# Mutating a minibinder against an RNA-directed DNA polymerase

The binder covered a largely helical surface of an RNA-directed DNA polymerase from the Terrabacteria group, where aromatic and aliphatic side chains lay among charged and polar ones. The target sequence may represent just one domain of the enzyme.

Target sequence: MSAVTASIAASGSILDPVRALQHALYRAAKADPGRRFHALRDKVFRRDVLWRAWVAVRRNDGAPGIDRTTLDQVEQYGVTRLLDELADELKTGRYRPLPARRVFIPKPDSSELRPLAIPAVRDRIVQAAVKIVLEPVFEASSCRAASGSARNVRRTTPCRSSSRSPGGAGGG

Starting binder, 72 residues: MEELLKIIDDEELRKEYKKLLKEYEEDAKKNGVKEKNSFFYKIAVFYELMAKKSKKIREKYMKKLREFLKNL

In silico complex, binder last:
């Protein structure tokens, strides 16, 4: 027991609890195809999931939403403090997304404008956290469904456990 | 909610979506969750609905969902 555990820990930071969660969710969905997605709600407000969501939102570096709160202002307020507040709101069902801020930007080679909807930073964090939890379950479920109904495909291949989609979309 | 529904341009799919959303909301009530805007449930229902569809339909609507979430 100690050697396997030691090799994971000895790498210093190869163990990622969010990636481990995603892998476990994938395996559970493969094992139980009747599993409902809504039962995963409590995973969304895990602090490690919310932190990963924040990192993705910060890296994207988007403009503020309707509340005009910038990414720098979230950092000044305290990222951990915000995530604790979001987690509590999600846990108790009090979380409510704000309306997105609508802006109009010019098309590159035209006088025409197109609308762009910009969610509040706090809402982008929640959206990213939801994606982190639901995407592995969706991949496990959709891969199985596609395989089971593909009787008319020229090649009948069972779906692999790879996280990346096969590049077979163009096989028409 | 109505913004997400605009992504689903097929009437039969809209009916399925609304049915699943109602089931999610009923489950939340059973567990004592008072959620006035079920954002998680709206997204989870969309994912669950698309997981049951053909690859062509899934790819079409998952692309629309990604764009919706990026712009929301």
């Amino acid at each position: 027991m100690s050697a396997v555990t030691a090799s994971i820990a000895a790498s210093g930071s190869i163990l990622d609890p969010v990636r481990a969660l995603q892998h476990a969710l994938y395996r559970a969905a493969k094992a139980d195809p009747g599993r409902r997605f809504h039962a995963l709600r409590d995973k969304v407000f895990r602090r490690d999931v919310l932190w990963r969501a924040w990192v993705a939102v910060r890296r994207n570096d988007g403009a503020p939403g309707i509340d005009r709160t910038t990414l720098d202002q979230v950092e000044q307020y305290g990222v951990t403090r915000l995530l604790d507040e979001l987690a509590d709101e999600l846990k108790t069902g009090r979380y409510r997304p704000l309306p997105a801020r609508r802006v109009f930007i010019p098309k590159p080679d035209s006088s025409e404008l197109r609308p762009l909807a910009i969610p509040a930073v706090r809402d982008r964090i929640v959206q990213a956290a939801v994606k982190i939890v639901l995407e592995p379950v969706f991949e496990a479920s959709s891969c199985r469904a596609a395989s089971g109904s593909a009787r008319n495909v020229r090649r009948t291949t069972p779906c692999r456990s790879s996280s990346r989609s096969p590049g077979g979309a163009g096989g028409g | 909610m109505e913004e997400l529904l605009k992504i689903i341009d097929d009437e039969e799919l809209r009916k399925e979506y609304k049915k699943l959303l109602k089931e999610y909301e009923e489950d939340a009530k059973k567990n004592g969750v008072k959620e006035k805007n079920s954002f998680f449930y709206k997204i989870a229902v969309f994912y669950e609905l698309m997981a049951k569809k053909s690859k062509k339909i899934r790819e079409k609507y998952m692309k629309k969902l990604r764009e919706f979430l990026k712009n929301l």

Helix 3 of the binder lay across a nonpolar patch that included target F37, V130 and L134. Helix 2 reached target R36 and H38, while helix 4 ran past target F138 and Q127.

All structures and changes in binding described here came from computational prediction, and none was measured at the bench. Each design was compared with its parent sequence, the best one found up to that point.

## 1. Positions 6 and 44

The first design combined K to E at position 6 with A to V at position 44, and was predicted to weaken binding. Binder K6, in helix 1, had no lasting contact with the target, whereas A44, in helix 3, rested against target F37. The variant could not be placed reliably, leaving its contacts unknown and the mutations' effects unseparated. The parent sequence was retained.

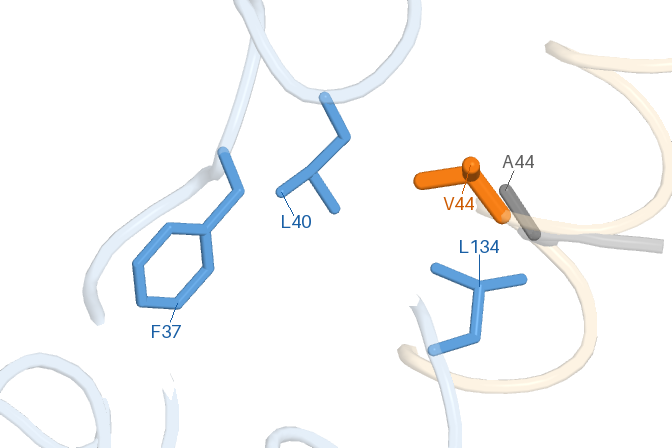
A to V at position 44 near target F37, L40 and L134, with the old side chain gray, the new one orange and target residues blue. Throughout, dashed lines are the polar contacts of just the one model drawn; some don't hold up in repeat predictions, and the text doesn't count them.

## 2. Position 44

On its own, A to V at position 44 was expected to reduce affinity. Again the binding position was uncertain. Valine is bulkier than alanine and less inclined to form a helix, so it may have fitted poorly against target F37 in this particular parent. The mutation was not kept.

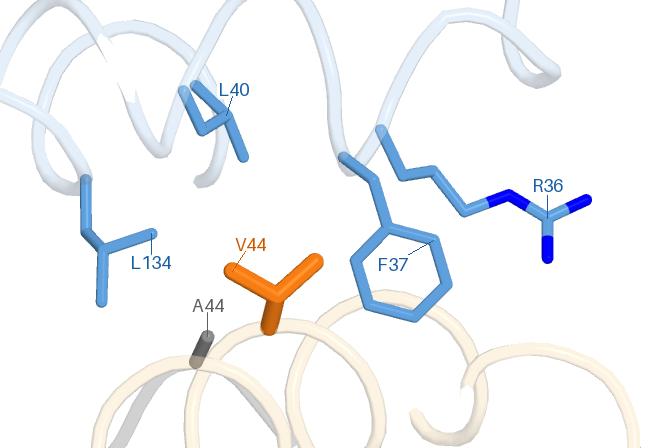
A to V at position 44, shown with target R36, F37, L40 and L134.

## 3. Positions 35 and 44

Pairing E to R at position 35 with A to V at position 44 gave a predicted loss. Binder E35 sat in the loop before helix 3, touching target G93, and arginine reversed its charge. No dependable placement emerged. Because the valine was unfavorable alone, this design said little about the arginine, and both were dropped.

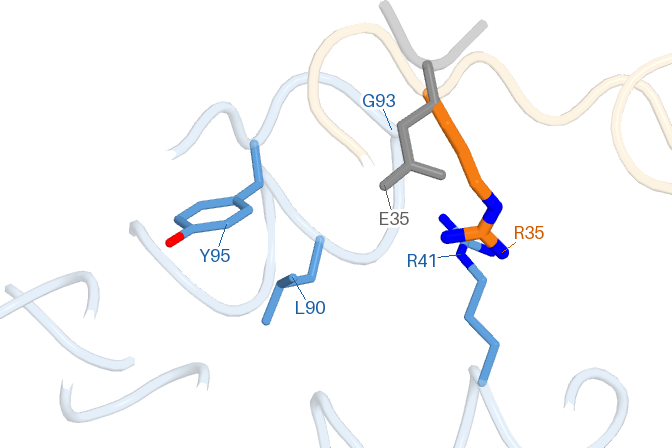
E to R at position 35, with the variant overlaid on the earlier pose near target R41, L90, G93 and Y95.

## 4. Positions 55 and 58

With K to A at position 55 and R to E at position 58, the binder was less likely to bind, by the model. In helix 4, K55 had no persistent target contact, but R58 lay against target F138 and S142. Arginine can pair favorably with an aromatic ring, and glutamate may have forfeited that advantage. The variant's placement was too uncertain to tell, and the parent sequence stood.

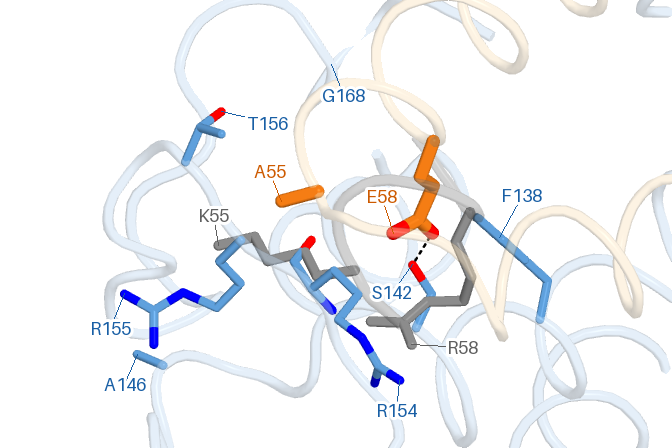
R to E at position 58 and K to A at position 55, with target residues including F138, S142 and R154.

## 5. Positions 24 and 48

Y to F at position 24, together with E to Q at position 48, was predicted to weaken binding. Binder Y24, in helix 2, had leaned on target R36 and H38, while E48, in helix 3, formed a salt bridge with R36 and touched F37. Removing the hydroxyl, the charge or both may have loosened the hold around R36, although the variant yielded no trustworthy arrangement. Neither mutation was kept.

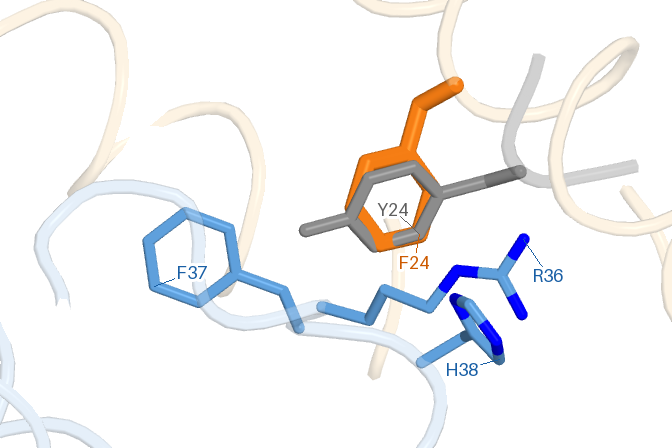
Y to F at position 24 beside target R36, F37 and H38.

## 6. Position 35

E to R at position 35, this time alone, brought a predicted loss. The glutamate's contact with target G93 did not explain the result, and the variant's position was unresolved. Repulsion from nearby target R41 was one possible cause. The starting sequence remained the parent.

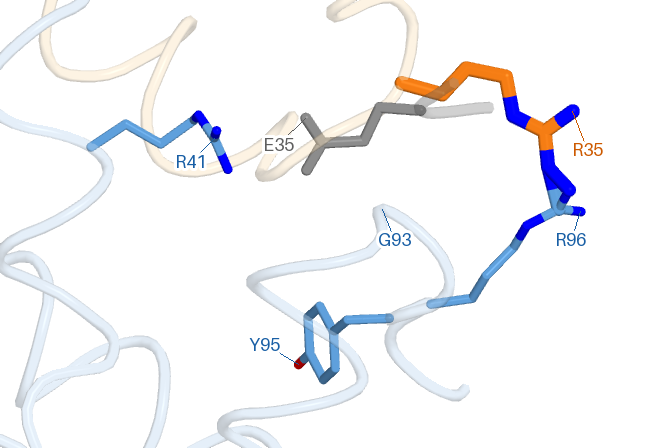
E to R at position 35 among target R41, G93, Y95 and R96.

## 7. Position 69

L to F at position 69 was expected to enhance affinity. Near the end of helix 4, leucine had touched target Q127, whereas phenylalanine settled against target K131. A flat ring can cover the hydrocarbon stretch of a lysine, which may have steadied this end of the binder.

Elsewhere, binder I43 gained contact with target L134, Y47 reached target E135, and the L72 backbone formed a hydrogen bond with target N60. Binder A51 left target F138. This design became the parent sequence.

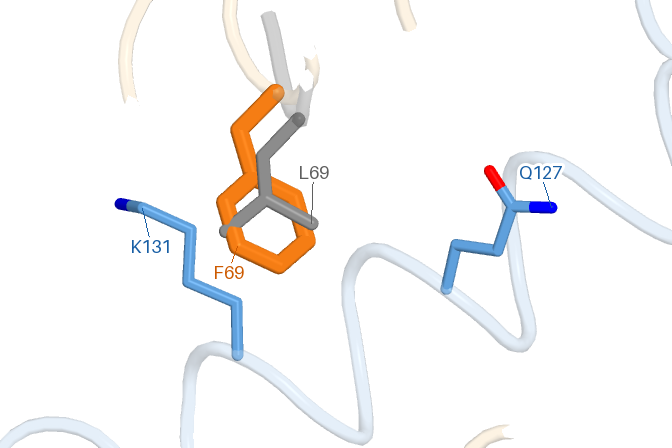
L to F at position 69 near target Q127 and K131, with the old binder overlaid on the new pose.

## 8. Positions 33 and 34

Two loop mutations, V to I at position 33 and K to Q at position 34, made the binder less likely to bind, by the model. Binder V33 had rested on target R41, which isoleucine only grazed. K34 had brushed target T92 and G93, and glutamine kept no consistent contact. The loop appeared to sit less snugly, though neither mutation could be singled out. Both were discarded.

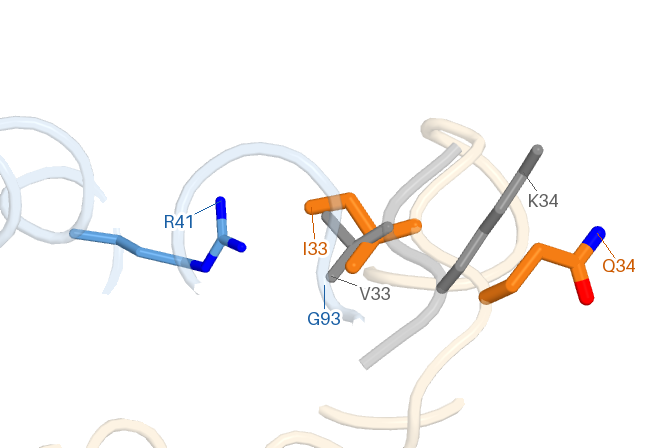
V to I at position 33 and K to Q at position 34 near target R41 and G93, with the old binder overlaid on the new pose.

## 9. Positions 44 and 68

A to V at position 44 and F to Y at position 68 together were predicted to strengthen binding. In this parent, binder A44 touched both target F37 and L134, and valine kept those partners. In helix 4, F68 had only skimmed target Q127, but tyrosine lay against it and formed a hydrogen bond, as a hydroxyl can with an amide. The binder's N71 backbone also gained a hydrogen bond to target N60, while Y47 lost target E135.

Valine had been unfavorable in the starting sequence. The altered seating with F69 may have made room for it, or the tyrosine may have outweighed its cost. Both mutations were carried forward.

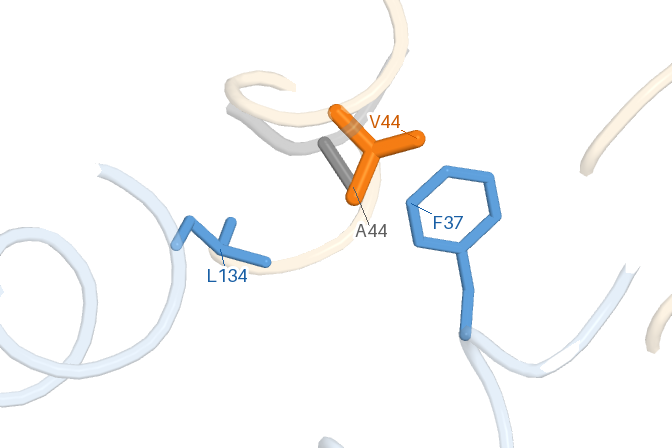
A to V at position 44 beside target F37 and L134.

## 10. Positions 35 and 58

Combining E to A at position 35 with R to E at position 58 produced a large predicted loss. Binder E35 by now formed a salt bridge with target R41, and alanine made no stable contact in its place. R58 no longer had a regular partner, while its replacement touched target C143.

The binder shifted, losing contacts from N31 to target H38, from Y68 to target Q127, and from the N71 backbone to target N60. A useful negative charge at position 35 would fit this result and design 6, but the second mutation could also have contributed. The parent sequence was unchanged.

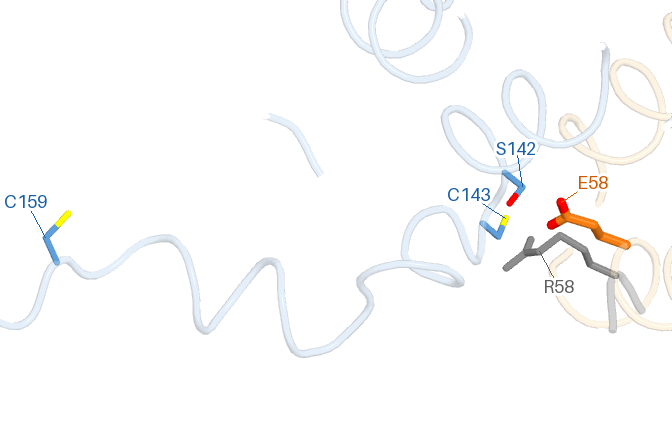
R to E at position 58, shown with target S142, C143 and C159.

## 11. Positions 6 and 43

K to E at position 6 with I to V at position 43 gave a predicted gain. In this parent, binder K6 lay close to target R102, another positive charge. Glutamate removed that pairing without making a lasting contact of its own. In helix 3, the smaller valine preserved isoleucine's contacts with target V130 and L134. Less repulsion, an easier fit or both could have been responsible, and the pair joined the parent sequence.

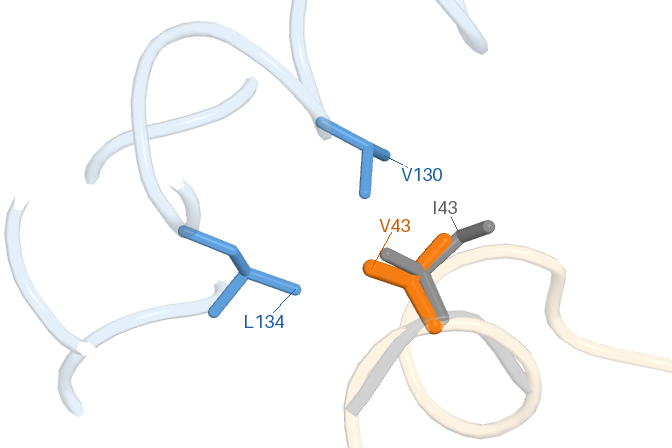
I to V at position 43 against target V130 and L134.

## 12. Positions 39 and 47

F to I at position 39 plus Y to W at position 47 was expected to reduce affinity. Both sites lay in helix 3. Isoleucine kept the contacts of F39 with target Q127 and V130 and added Y95, while tryptophan met target F138 just as Y47 had. These contacts offered no clear explanation, and the design was set aside.

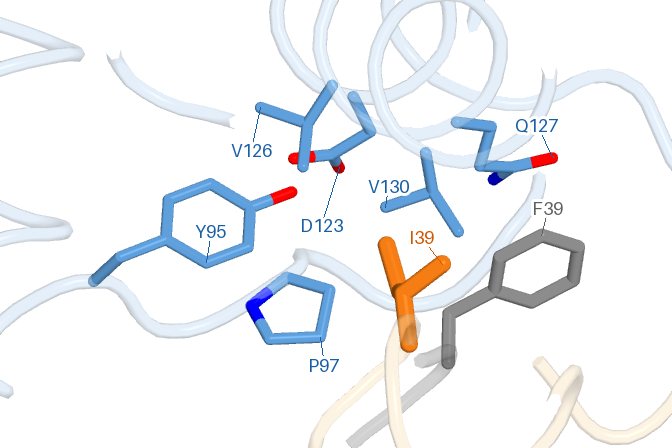
F to I at position 39, with target Y95, P97, D123, V126, Q127 and V130.

## 13. Position 39

F to Y at position 39 was predicted to weaken binding. Tyrosine kept target Q127 and reached Y95, P97 and V126, but lost V130. Binder F40 also lost V130, while M1 gained contact with target Q127. The added hydroxyl may have drawn the ring away from the nonpolar patch, at a cost the new contacts did not repay. F39 stayed.

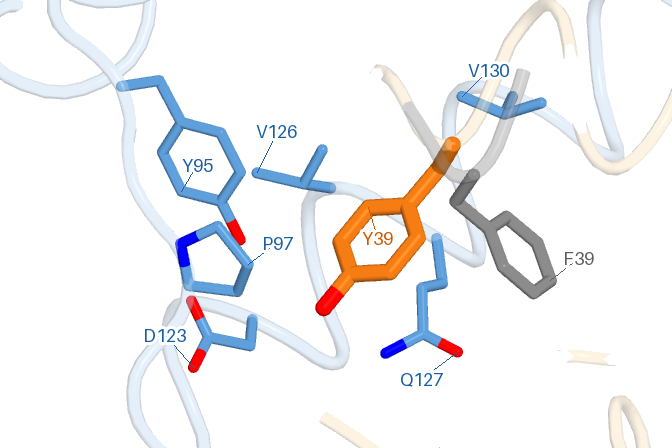
F to Y at position 39, surrounded by target Y95, P97, D123, V126, Q127 and V130.

## 14. Positions 48 and 69

E to S at position 48 and F to E at position 69 left the binder much less likely to bind, by the model. Binder E48 had only light contact with target F37 and F138, whereas F69 lay on target K131. Although glutamate could in principle pair with that lysine, no credible binding arrangement appeared. Losing the ring was a plausible cause, but the serine's part was unknown. Neither mutation was adopted.

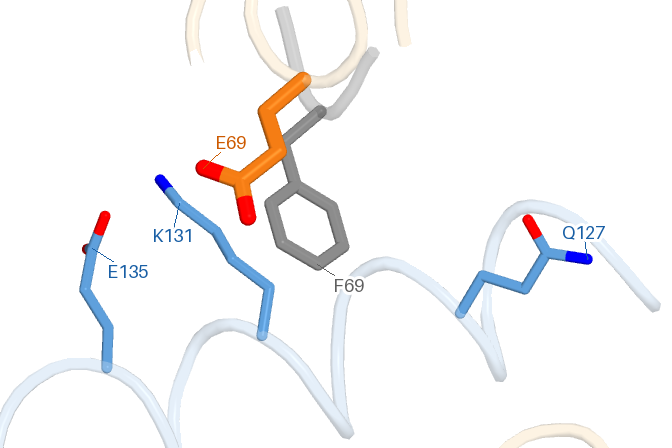
F to E at position 69, with the variant overlaid on the earlier pose near target Q127, K131 and E135.

## 15. Position 69

F to M at position 69 was expected to reduce affinity sharply. Methionine still touched target K131 and added a backbone hydrogen bond to it, yet the binder moved and Y68 lost its hydrogen bond to target Q127. With leucine also predicted to be poorer here, this suggested that the rigid ring mattered beyond being nonpolar. The parent sequence was kept.

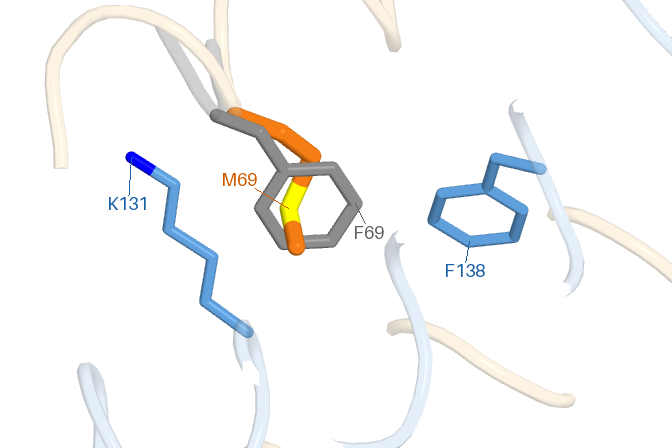
F to M at position 69 near target K131 and F138, with the old binder overlaid on the new pose.

## What the predictions favored

Design 11 was the best overall, with a confidently modelled interface and far stronger predicted binding than the start. It carried five mutated residues: E6, V43, V44, Y68 and F69.

Final sequence: MEELLEIIDDEELRKEYKKLLKEYEEDAKKNGVKEKNSFFYKVVVFYELMAKKSKKIREKYMKKLREYFKNL

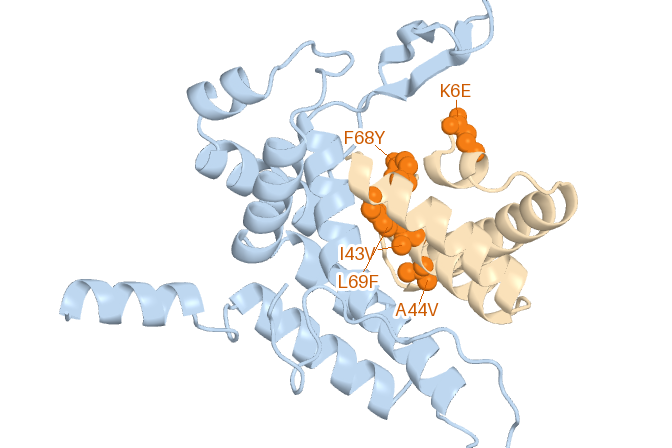
The whole final complex, with the target pale blue, the binder pale orange and side chains that differ from the start as orange spheres.

The predictions favored a nonpolar face on binder helix 3, with F39, F40, V43 and V44 covering the patch around target F37, V130 and L134, and Y47 meeting target F138. F40 was never varied, and the valines were beneficial only as parts of pairs. In the preceding loop, the preferred residues were V33 and an acidic E35, both against target R41.

In helix 4, the predictions favored phenylalanine at position 69 against target K131, the only gain traced to a single mutation. Beside it, tyrosine at position 68 supplied a ring and a hydrogen bond for target Q127. They argued against methionine at 69, tyrosine at 39, arginine at 35, and valine at 44 without the helix 4 changes. They also hinted at avoiding positive charges near the target's arginines, although binder R66 remained close to target R160.